# A nanobody against a lipoyl-binding domain-containing protein

The target is a lipoyl-binding domain-containing protein from Roseobacteraceae.

Target sequence: MQTKRSQKAGGFTAMKEHVYITGTGERVRERGGLVEVGLSPEAQVALGDLLHFQSLKVGDRVKEGDRLFVVEGNLTAAEFYSPVDGYIDSVTGDPKISDWLVTLKPREM

Starting nanobody, numbered sequentially along the chain: QVQLQESGGGLVQPGGSLRLSCAASGSVSSILAMGWYRQPPGKQREWVATIAISGSTYYADSVKGRFAISRDNAKNTVYLQMNDLKPEDTAVYYCNAWTGGRLSWGQGTQVTVSS

Folding the sequences together gives this model.
Amino acid sequence: MQTKRSQKAGGFTAMKEHVYITGTGERVRERGGLVEVGLSPEAQVALGDLLHFQSLKVGDRVKEGDRLFVVEGNLTAAEFYSPVDGYIDSVTGDPKISDWLVTLKPREM
Amino acid sequence: QVQLQESGGGLVQPGGSLRLSCAASGSVSSILAMGWYRQPPGKQREWVATIAISGSTYYADSVKGRFAISRDNAKNTVYLQMNDLKPEDTAVYYCNAWTGGRLSWGQGTQVTVSS
């Protein structure tokens, strides 16, 4: 019997977002040639309510592993790191309500 | 620094229940949150539930009302009570723990929901 066409056909399922959690607690979504970075659920709940958010600025160059942003919550604070080489494409204007805090443009060849 | 061991997986019929356990050892005083993820066959690993050191709990929409995460601090163990199981809950379930700069993962435990 044929497998169900829409579930595992190459092109359709390949358009699905790729989301993963890094070893340092970043949540990463790759789509549209961009890399969006937020907090893993664990980091988000451990930090509590957000008090301060400080990031690199739009246009700044980063290497994988560079400090990308710092979050201070009412329970603790933590640093978060870039998952890729690239540039800061955008930074959220409202870190308290955004799921994705910084967007990166991967390095071009 | 933190080691995690899952247990409690198995084969269950739709509508059934299972309880997963995740025992933490090592630098357990550094843990700020623990959680469960699952990886269905042929799919990406997805978040299921998280419990903060404060005791606050959070769930993915797909499991709200059916799954409950809890913690026994004396045993350094987190549980996932899974009720009203469905075939789409079939996955390898992974426990994790975050220490403010490092995520640690267990090896995973298989849950299979099949008639």
């Amino acid at each position: 019997m044929q497998t169900k066409r829409s579930q595992k056909a190459g092109g359709f399922t390949a358009m699905k977002e790729h989301v993963y959690i890094t070893g340092t607690g970043e949540r990463v979504r790759e789509r549209g040639g961009l890399v969006e970075v937020g907090l893993s659920p664990e980091a988000q709940v451990a930090l509590g309510d957000l008090l301060h958010f400080q990031s690199l600025k739009v246009g700044d160059r980063v290497k994988e592993g560079d400090r990308l942003f710092v979050v201070e919550g009412n329970l603790t604070a933590a640093e978060f790191y870039s998952p890729v080489d690239g540039y800061i494409d955008s930074v959220t204007g409202d870190p308290k309500i955004s799921d994705w805090l910084v967007t990166l443009k991967p390095r071009e060849m | 620094q933190v080691q995690l061991q899952e247990s409690g997986g198995g084969l269950v019929q739709p509508g059934g229940s299972l309880r997963l356990s995740c025992a933490a050892s090592g630098s357990v005083s550094s843990i700020l949150a623990m959680g469960w993820y699952r990886q269905p066959p042929g799919k990406q690993r997805e978040w299921v539930a998280t419990i903060a050191i404060s005791g606050s709990t959070y769930y993915a929409d797909s499991v709200k009302g059916r799954f409950a995460i809890s913690r026994d601090n004396a045993k350094n163990t987190v549980y996932l009570q899974m009720n009203d199981l469905k075939p789409e809950d079939t996955a390898v379930y992974y426990c994790n723990a975050w220490t403010g700069g490092r995520l640690s993962w267990g090896q995973g435990t298989q849950v299979t929901v099949s008639s």

All structures and binding outcomes here are computed predictions, not measurements.

## The CDRs along the target's helix

The first mutant, L32I, alters a CDR1 leucine of the binder that only grazes the target's A46 and T76. Computed binding goes down sharply, and the nanobody has no reliable placement. Such light contacts do not explain the loss, though isoleucine's branch near the backbone might disturb the loop.

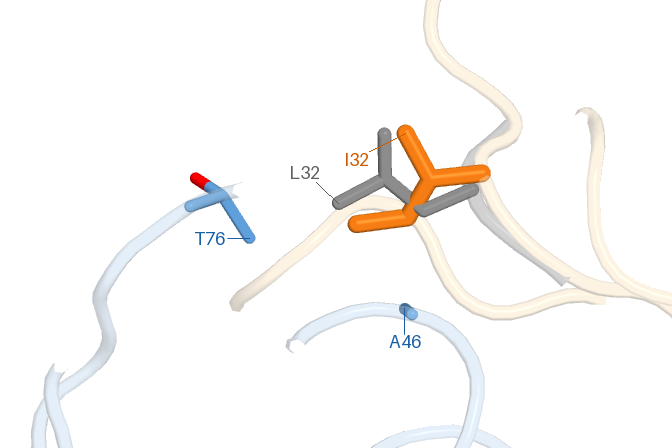
L32I near target A46 and T76, with the old side chain in gray, the new one in orange and target residues in blue. Here and below, any dashes link polar atoms that lie close in one sampled model; the text follows the consensus of the predictions, so the two can differ.

In CDR2, the binder's A52 rests against V45 in a target helix. The A52F mutant is expected to be a much weaker binder. No trustworthy complex emerges, perhaps because a phenyl ring needs more room than the helix leaves.

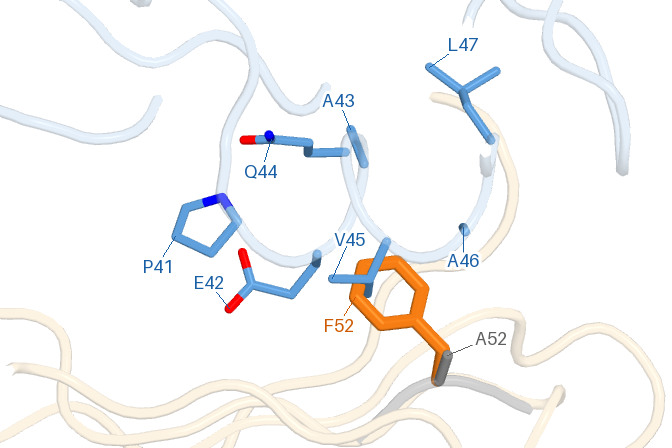
A52F laid onto the earlier design's pose, beside target P41 through L47.

A52L puts an aliphatic side chain in place of the same methyl group next to target V45. It is predicted to bind far more weakly, with an uncertain placement. Leucine and valine are chemically compatible, so size is the likelier problem.

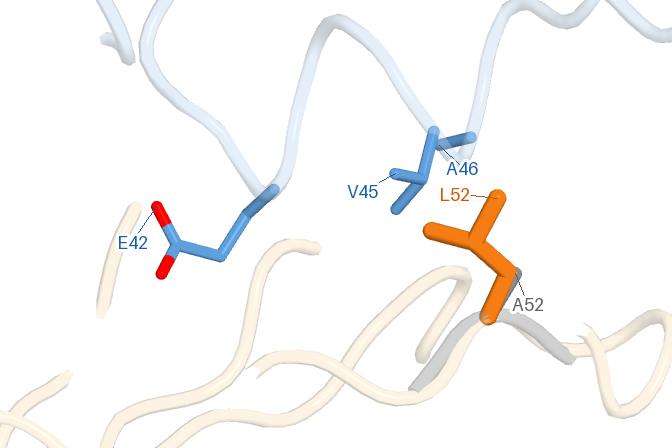
A52L laid onto the earlier design's pose, beside target E42, V45 and A46.

W98F changes the CDR3 tryptophan, which lies against the target's G25, E42, A43, A46, A78 and F80 and hydrogen-bonds to the T24 backbone. Computed binding drops steeply, leaving no dependable binding mode. Phenylalanine is still aromatic, but it probably misses both the indole's breadth and its hydrogen-bonding NH.

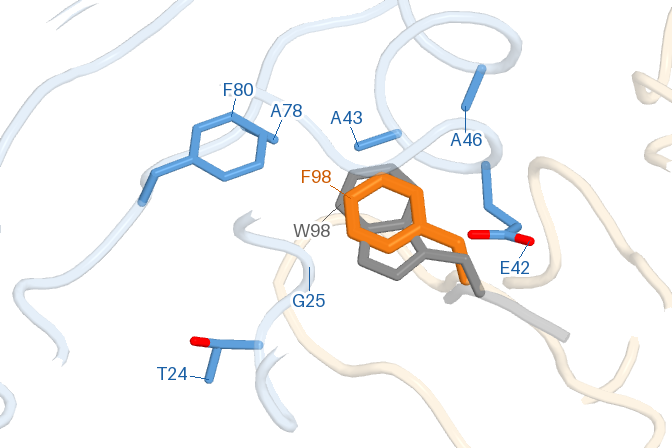
W98F among target T24, G25, E42, A43, A46, A78 and F80.

Back at the binder's contact with target V45, A52M introduces a long, flexible side chain. The mutant is predicted to bind much more weakly and cannot be placed with confidence. Flexibility apparently does not make up for the added volume.

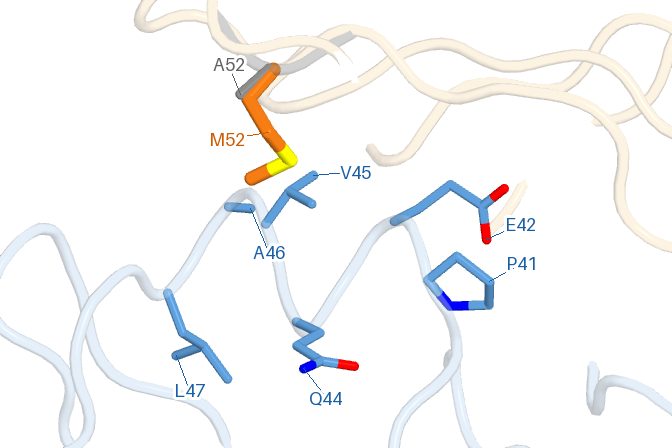
A52M laid onto the earlier design's pose, near target E42, V45 and A46.

S54D adds a negative charge at a CDR2 serine that has no consistent contact with the target. Computed binding goes up, and this mutant becomes the running best. The new aspartate just brushes the target's L75, which hardly explains the gain; an effect on the CDR2 turn is one possibility.

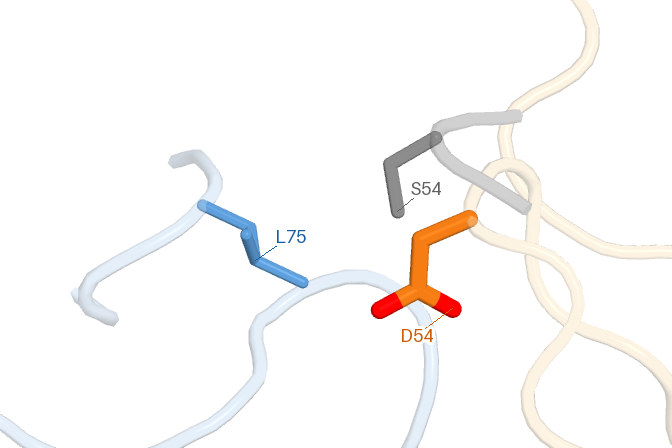
S54D beside target L75.

With D54 carried forward, W98S replaces the indole that spans the target's helix and nearby strands with a small polar group. A far weaker binder is expected, and no convincing complex forms. Serine can donate a hydrogen bond, but it is probably too short to reach the target's T24 or cover the surface around F80.

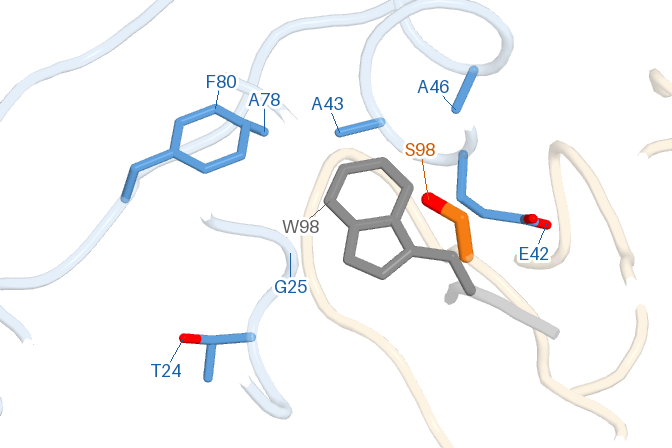
W98S among target T24, G25, E42, A43, A46, A78 and F80.

W98M offers that same target patch, around A43, A46 and F80, a flexible hydrophobic chain. Computed binding falls heavily, again without a settled placement. Together, the mutations here suggest that the site favors tryptophan's combination of a broad flat face and a donor.

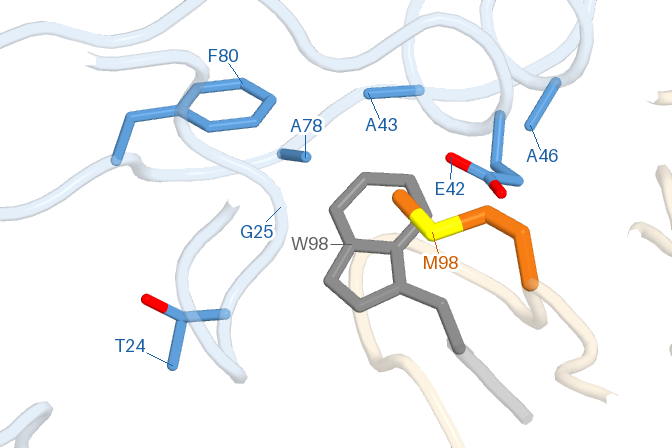
W98M among target T24, G25, E42, A43, A46, A78 and F80.

A52Y swaps the binder's alanine against target V45 for a ring with a hydroxyl. This mutant is predicted to bind far more weakly. Its position on the target is unresolved, and a polar tip presumably does nothing to relieve crowding.

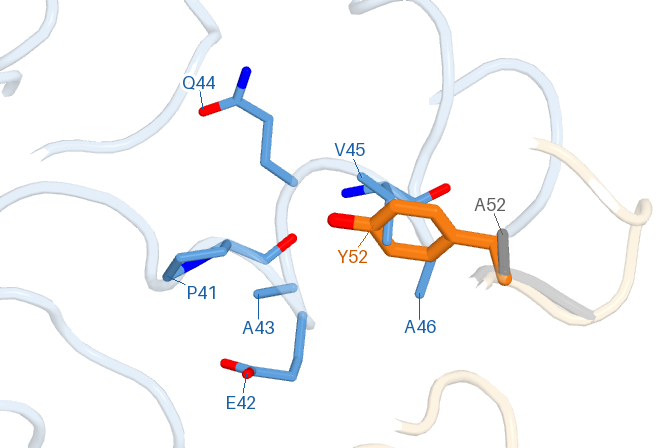
A52Y laid onto the earlier design's pose, beside target P41 through A46.

## The edges of the interface

The binder's G100, in CDR3, lightly touches the target's A78. With G100F, computed binding goes down a long way. The phenylalanine finds no lasting partner, and although the binder's L32 now presses on target A46, W98 loses its hydrogen bond to the target's T24 backbone. Glycine may permit a loop shape that holds the tryptophan in register.

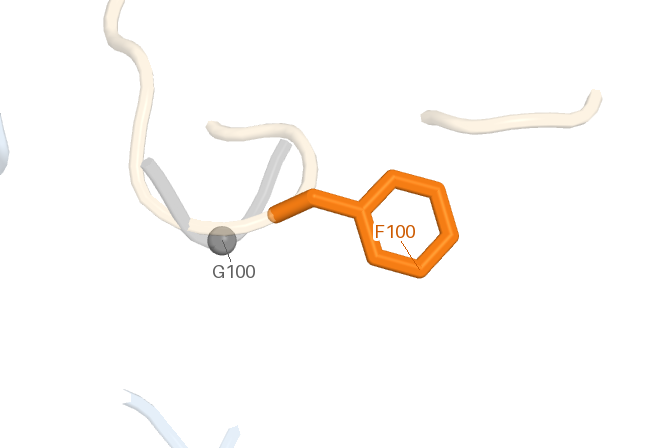
G100F, with no target residue close enough to be drawn.

T50M lengthens a CDR2 residue that sits against the target's E42 and V45. The result is expected to be a weaker binder. Methionine touches the same residues, so the contacts alone do not explain the decline, although the compact, polar threonine may fit better beside a glutamate.

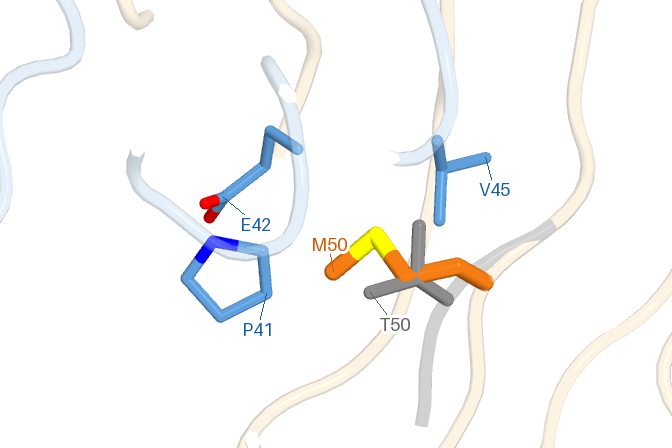
T50M near target P41, E42 and V45.

A52F comes up again at the alanine facing target V45, this time in the design carrying D54. Computed binding is far below that of the running best, with no credible placement. The aspartate evidently does not make the ring any easier to accommodate.

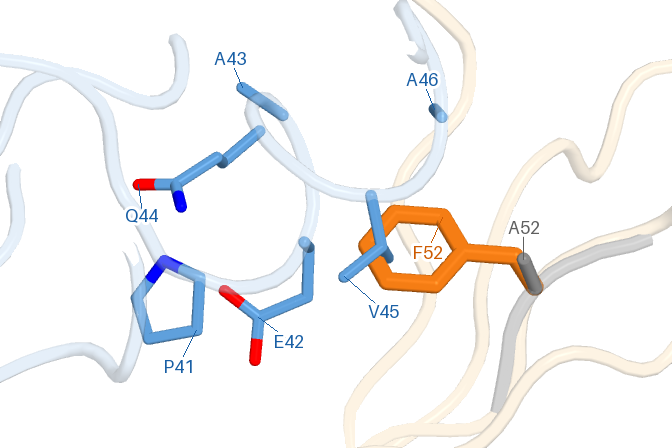
A52F laid onto the earlier design's pose, next to target P41 through A46.

Y58A removes a CDR2 ring that also leans on the target's V45. The mutant is predicted to bind more tightly and takes over as the running best. A58 contacts the target's K4 instead, and the binder's D54 now sits firmly against target L75. Losing the bulky ring may let CDR2 settle closer at its tip.

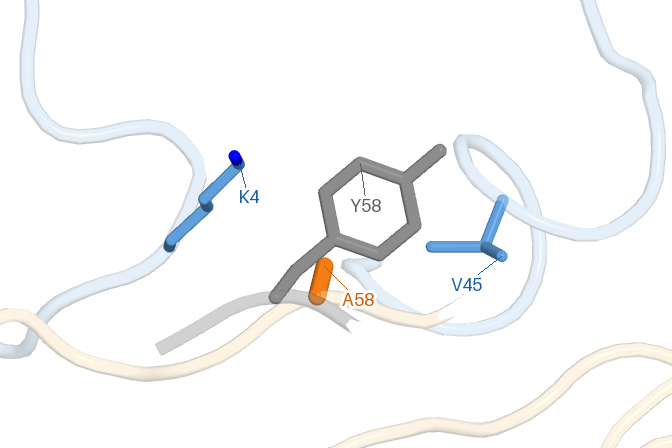
Y58A with target K4 and V45.

On the design with D54 and A58, L103I changes a CDR3 leucine that touches the target's G25 and E42 and makes a main-chain hydrogen bond with G23. Computed binding stays about level, so the running best keeps leucine. Isoleucine retains the bond and the G25 contact while trading E42 for packing against G23. The tolerance plausibly arises because the bond does not involve the side chain.

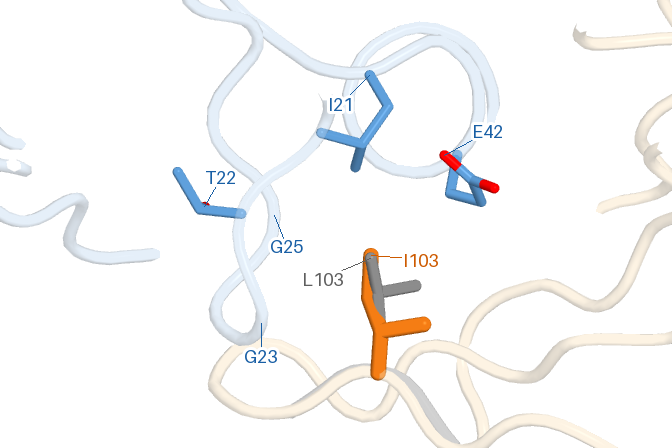
L103I near target I21, T22, G23, G25 and E42.

A52I places a side chain branched close to the backbone where the binder's alanine meets target V45. It is predicted to bind more weakly. This complex does hold together, with isoleucine touching target V45 and A46, but the binder's D54 loses its packing on target L75. Extra bulk may push CDR2 outward. The loss is milder than for the other replacements here, though only isoleucine is tested alongside A58.

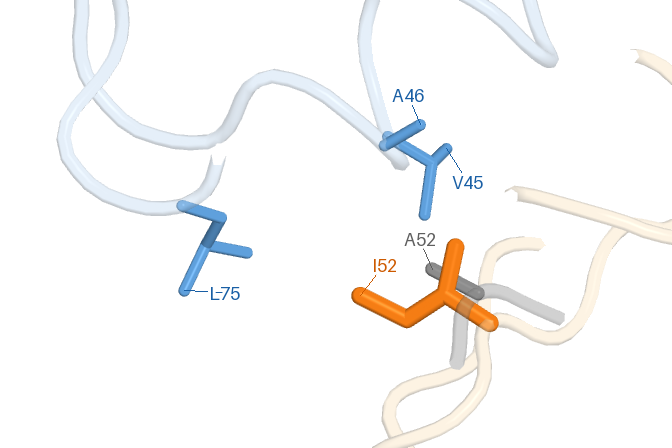
A52I near target V45, A46 and L75.

## The loop bases and tips

M34T alters a CDR1 methionine with no regular contact with the target. Computed binding is essentially unchanged, and the mutation is not carried forward. Threonine makes no steady contact either, consistent with a position that usually faces the nanobody's core.

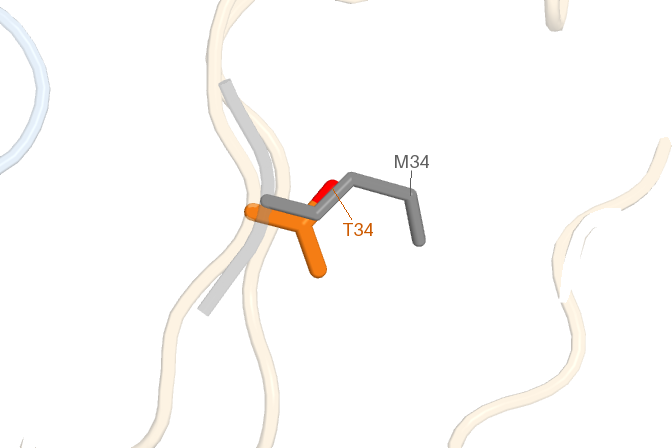
M34T, with no target residue near enough to be drawn.

D54W puts a large aromatic group at the CDR2 tip, where the aspartate lies against target L75. The mutant is expected to be a much weaker binder. Yet tryptophan touches the target's L75 and A46 and hydrogen-bonds to the A46 backbone. These contacts do not account for the loss; since both serine and aspartate fare better, the turn may prefer a small polar residue.

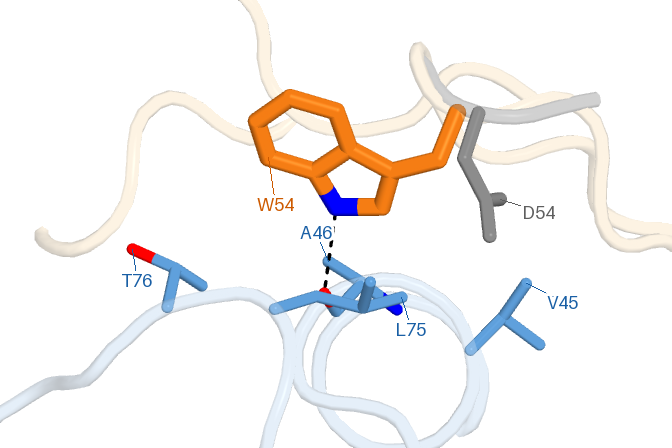
D54W near target V45, A46, L75 and T76.

G101N adds an amide to a CDR3 glycine that skims the target's G23 and T24. Computed binding goes up, making this the running best. Asparagine touches those residues just as lightly, but the binder's L103 regains a contact with target I21 that it had in the starting design. The benefit may therefore be indirect, through the shape of the loop.

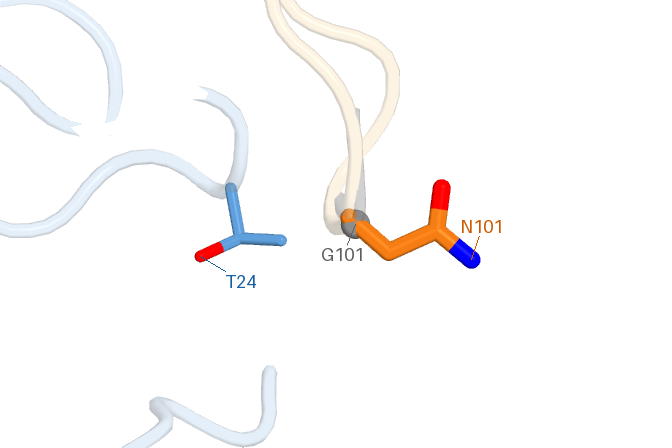
G101N beside target T24.

## The whole interface

The best design overall carries S54D, Y58A and G101N. It is predicted to bind far more tightly than the starting nanobody, and its modelled interface is confident.

Final sequence: QVQLQESGGGLVQPGGSLRLSCAASGSVSSILAMGWYRQPPGKQREWVATIAIDGSTAYADSVKGRFAISRDNAKNTVYLQMNDLKPEDTAVYYCNAWTGNRLSWGQGTQVTVSS

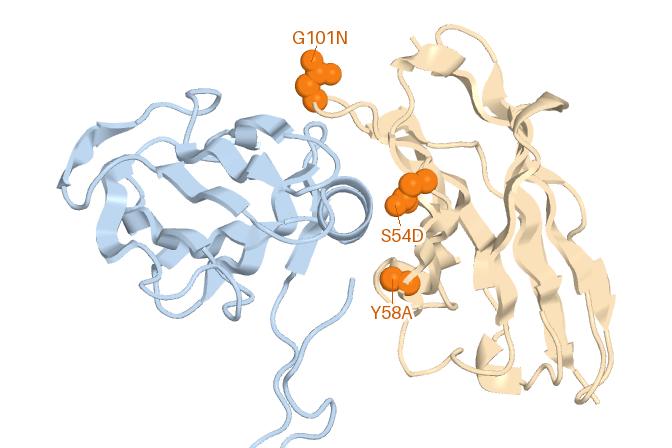
The final complex, with the target in pale blue, the binder in pale orange and the side chains that differ from the start as orange spheres.

The predictions favor a binder built around the target's E42 and the patch beside it. The binder's Y37 and N96 hydrogen-bond to that glutamate, A33 lies against it, and W47 covers target P41, although none of these binder positions is tested by mutation. Position 98 favors tryptophan, which reaches from the target's helix to A78 and F80 while bonding to the T24 backbone. Position 103 accepts leucine or isoleucine, with its main chain bonded to target G23.

Facing target V45, the predictions favor small binder residues: threonine at 50, alanine at 52 and alanine in place of the ring at 58. In the loops, they favor leucine at 32, aspartate at 54 beside target L75, glycine at 100 and asparagine at 101. The things to avoid are replacing W98, enlarging A52 and adding large aromatic groups at 54 or 100, since more contact with this target does not by itself raise predicted binding.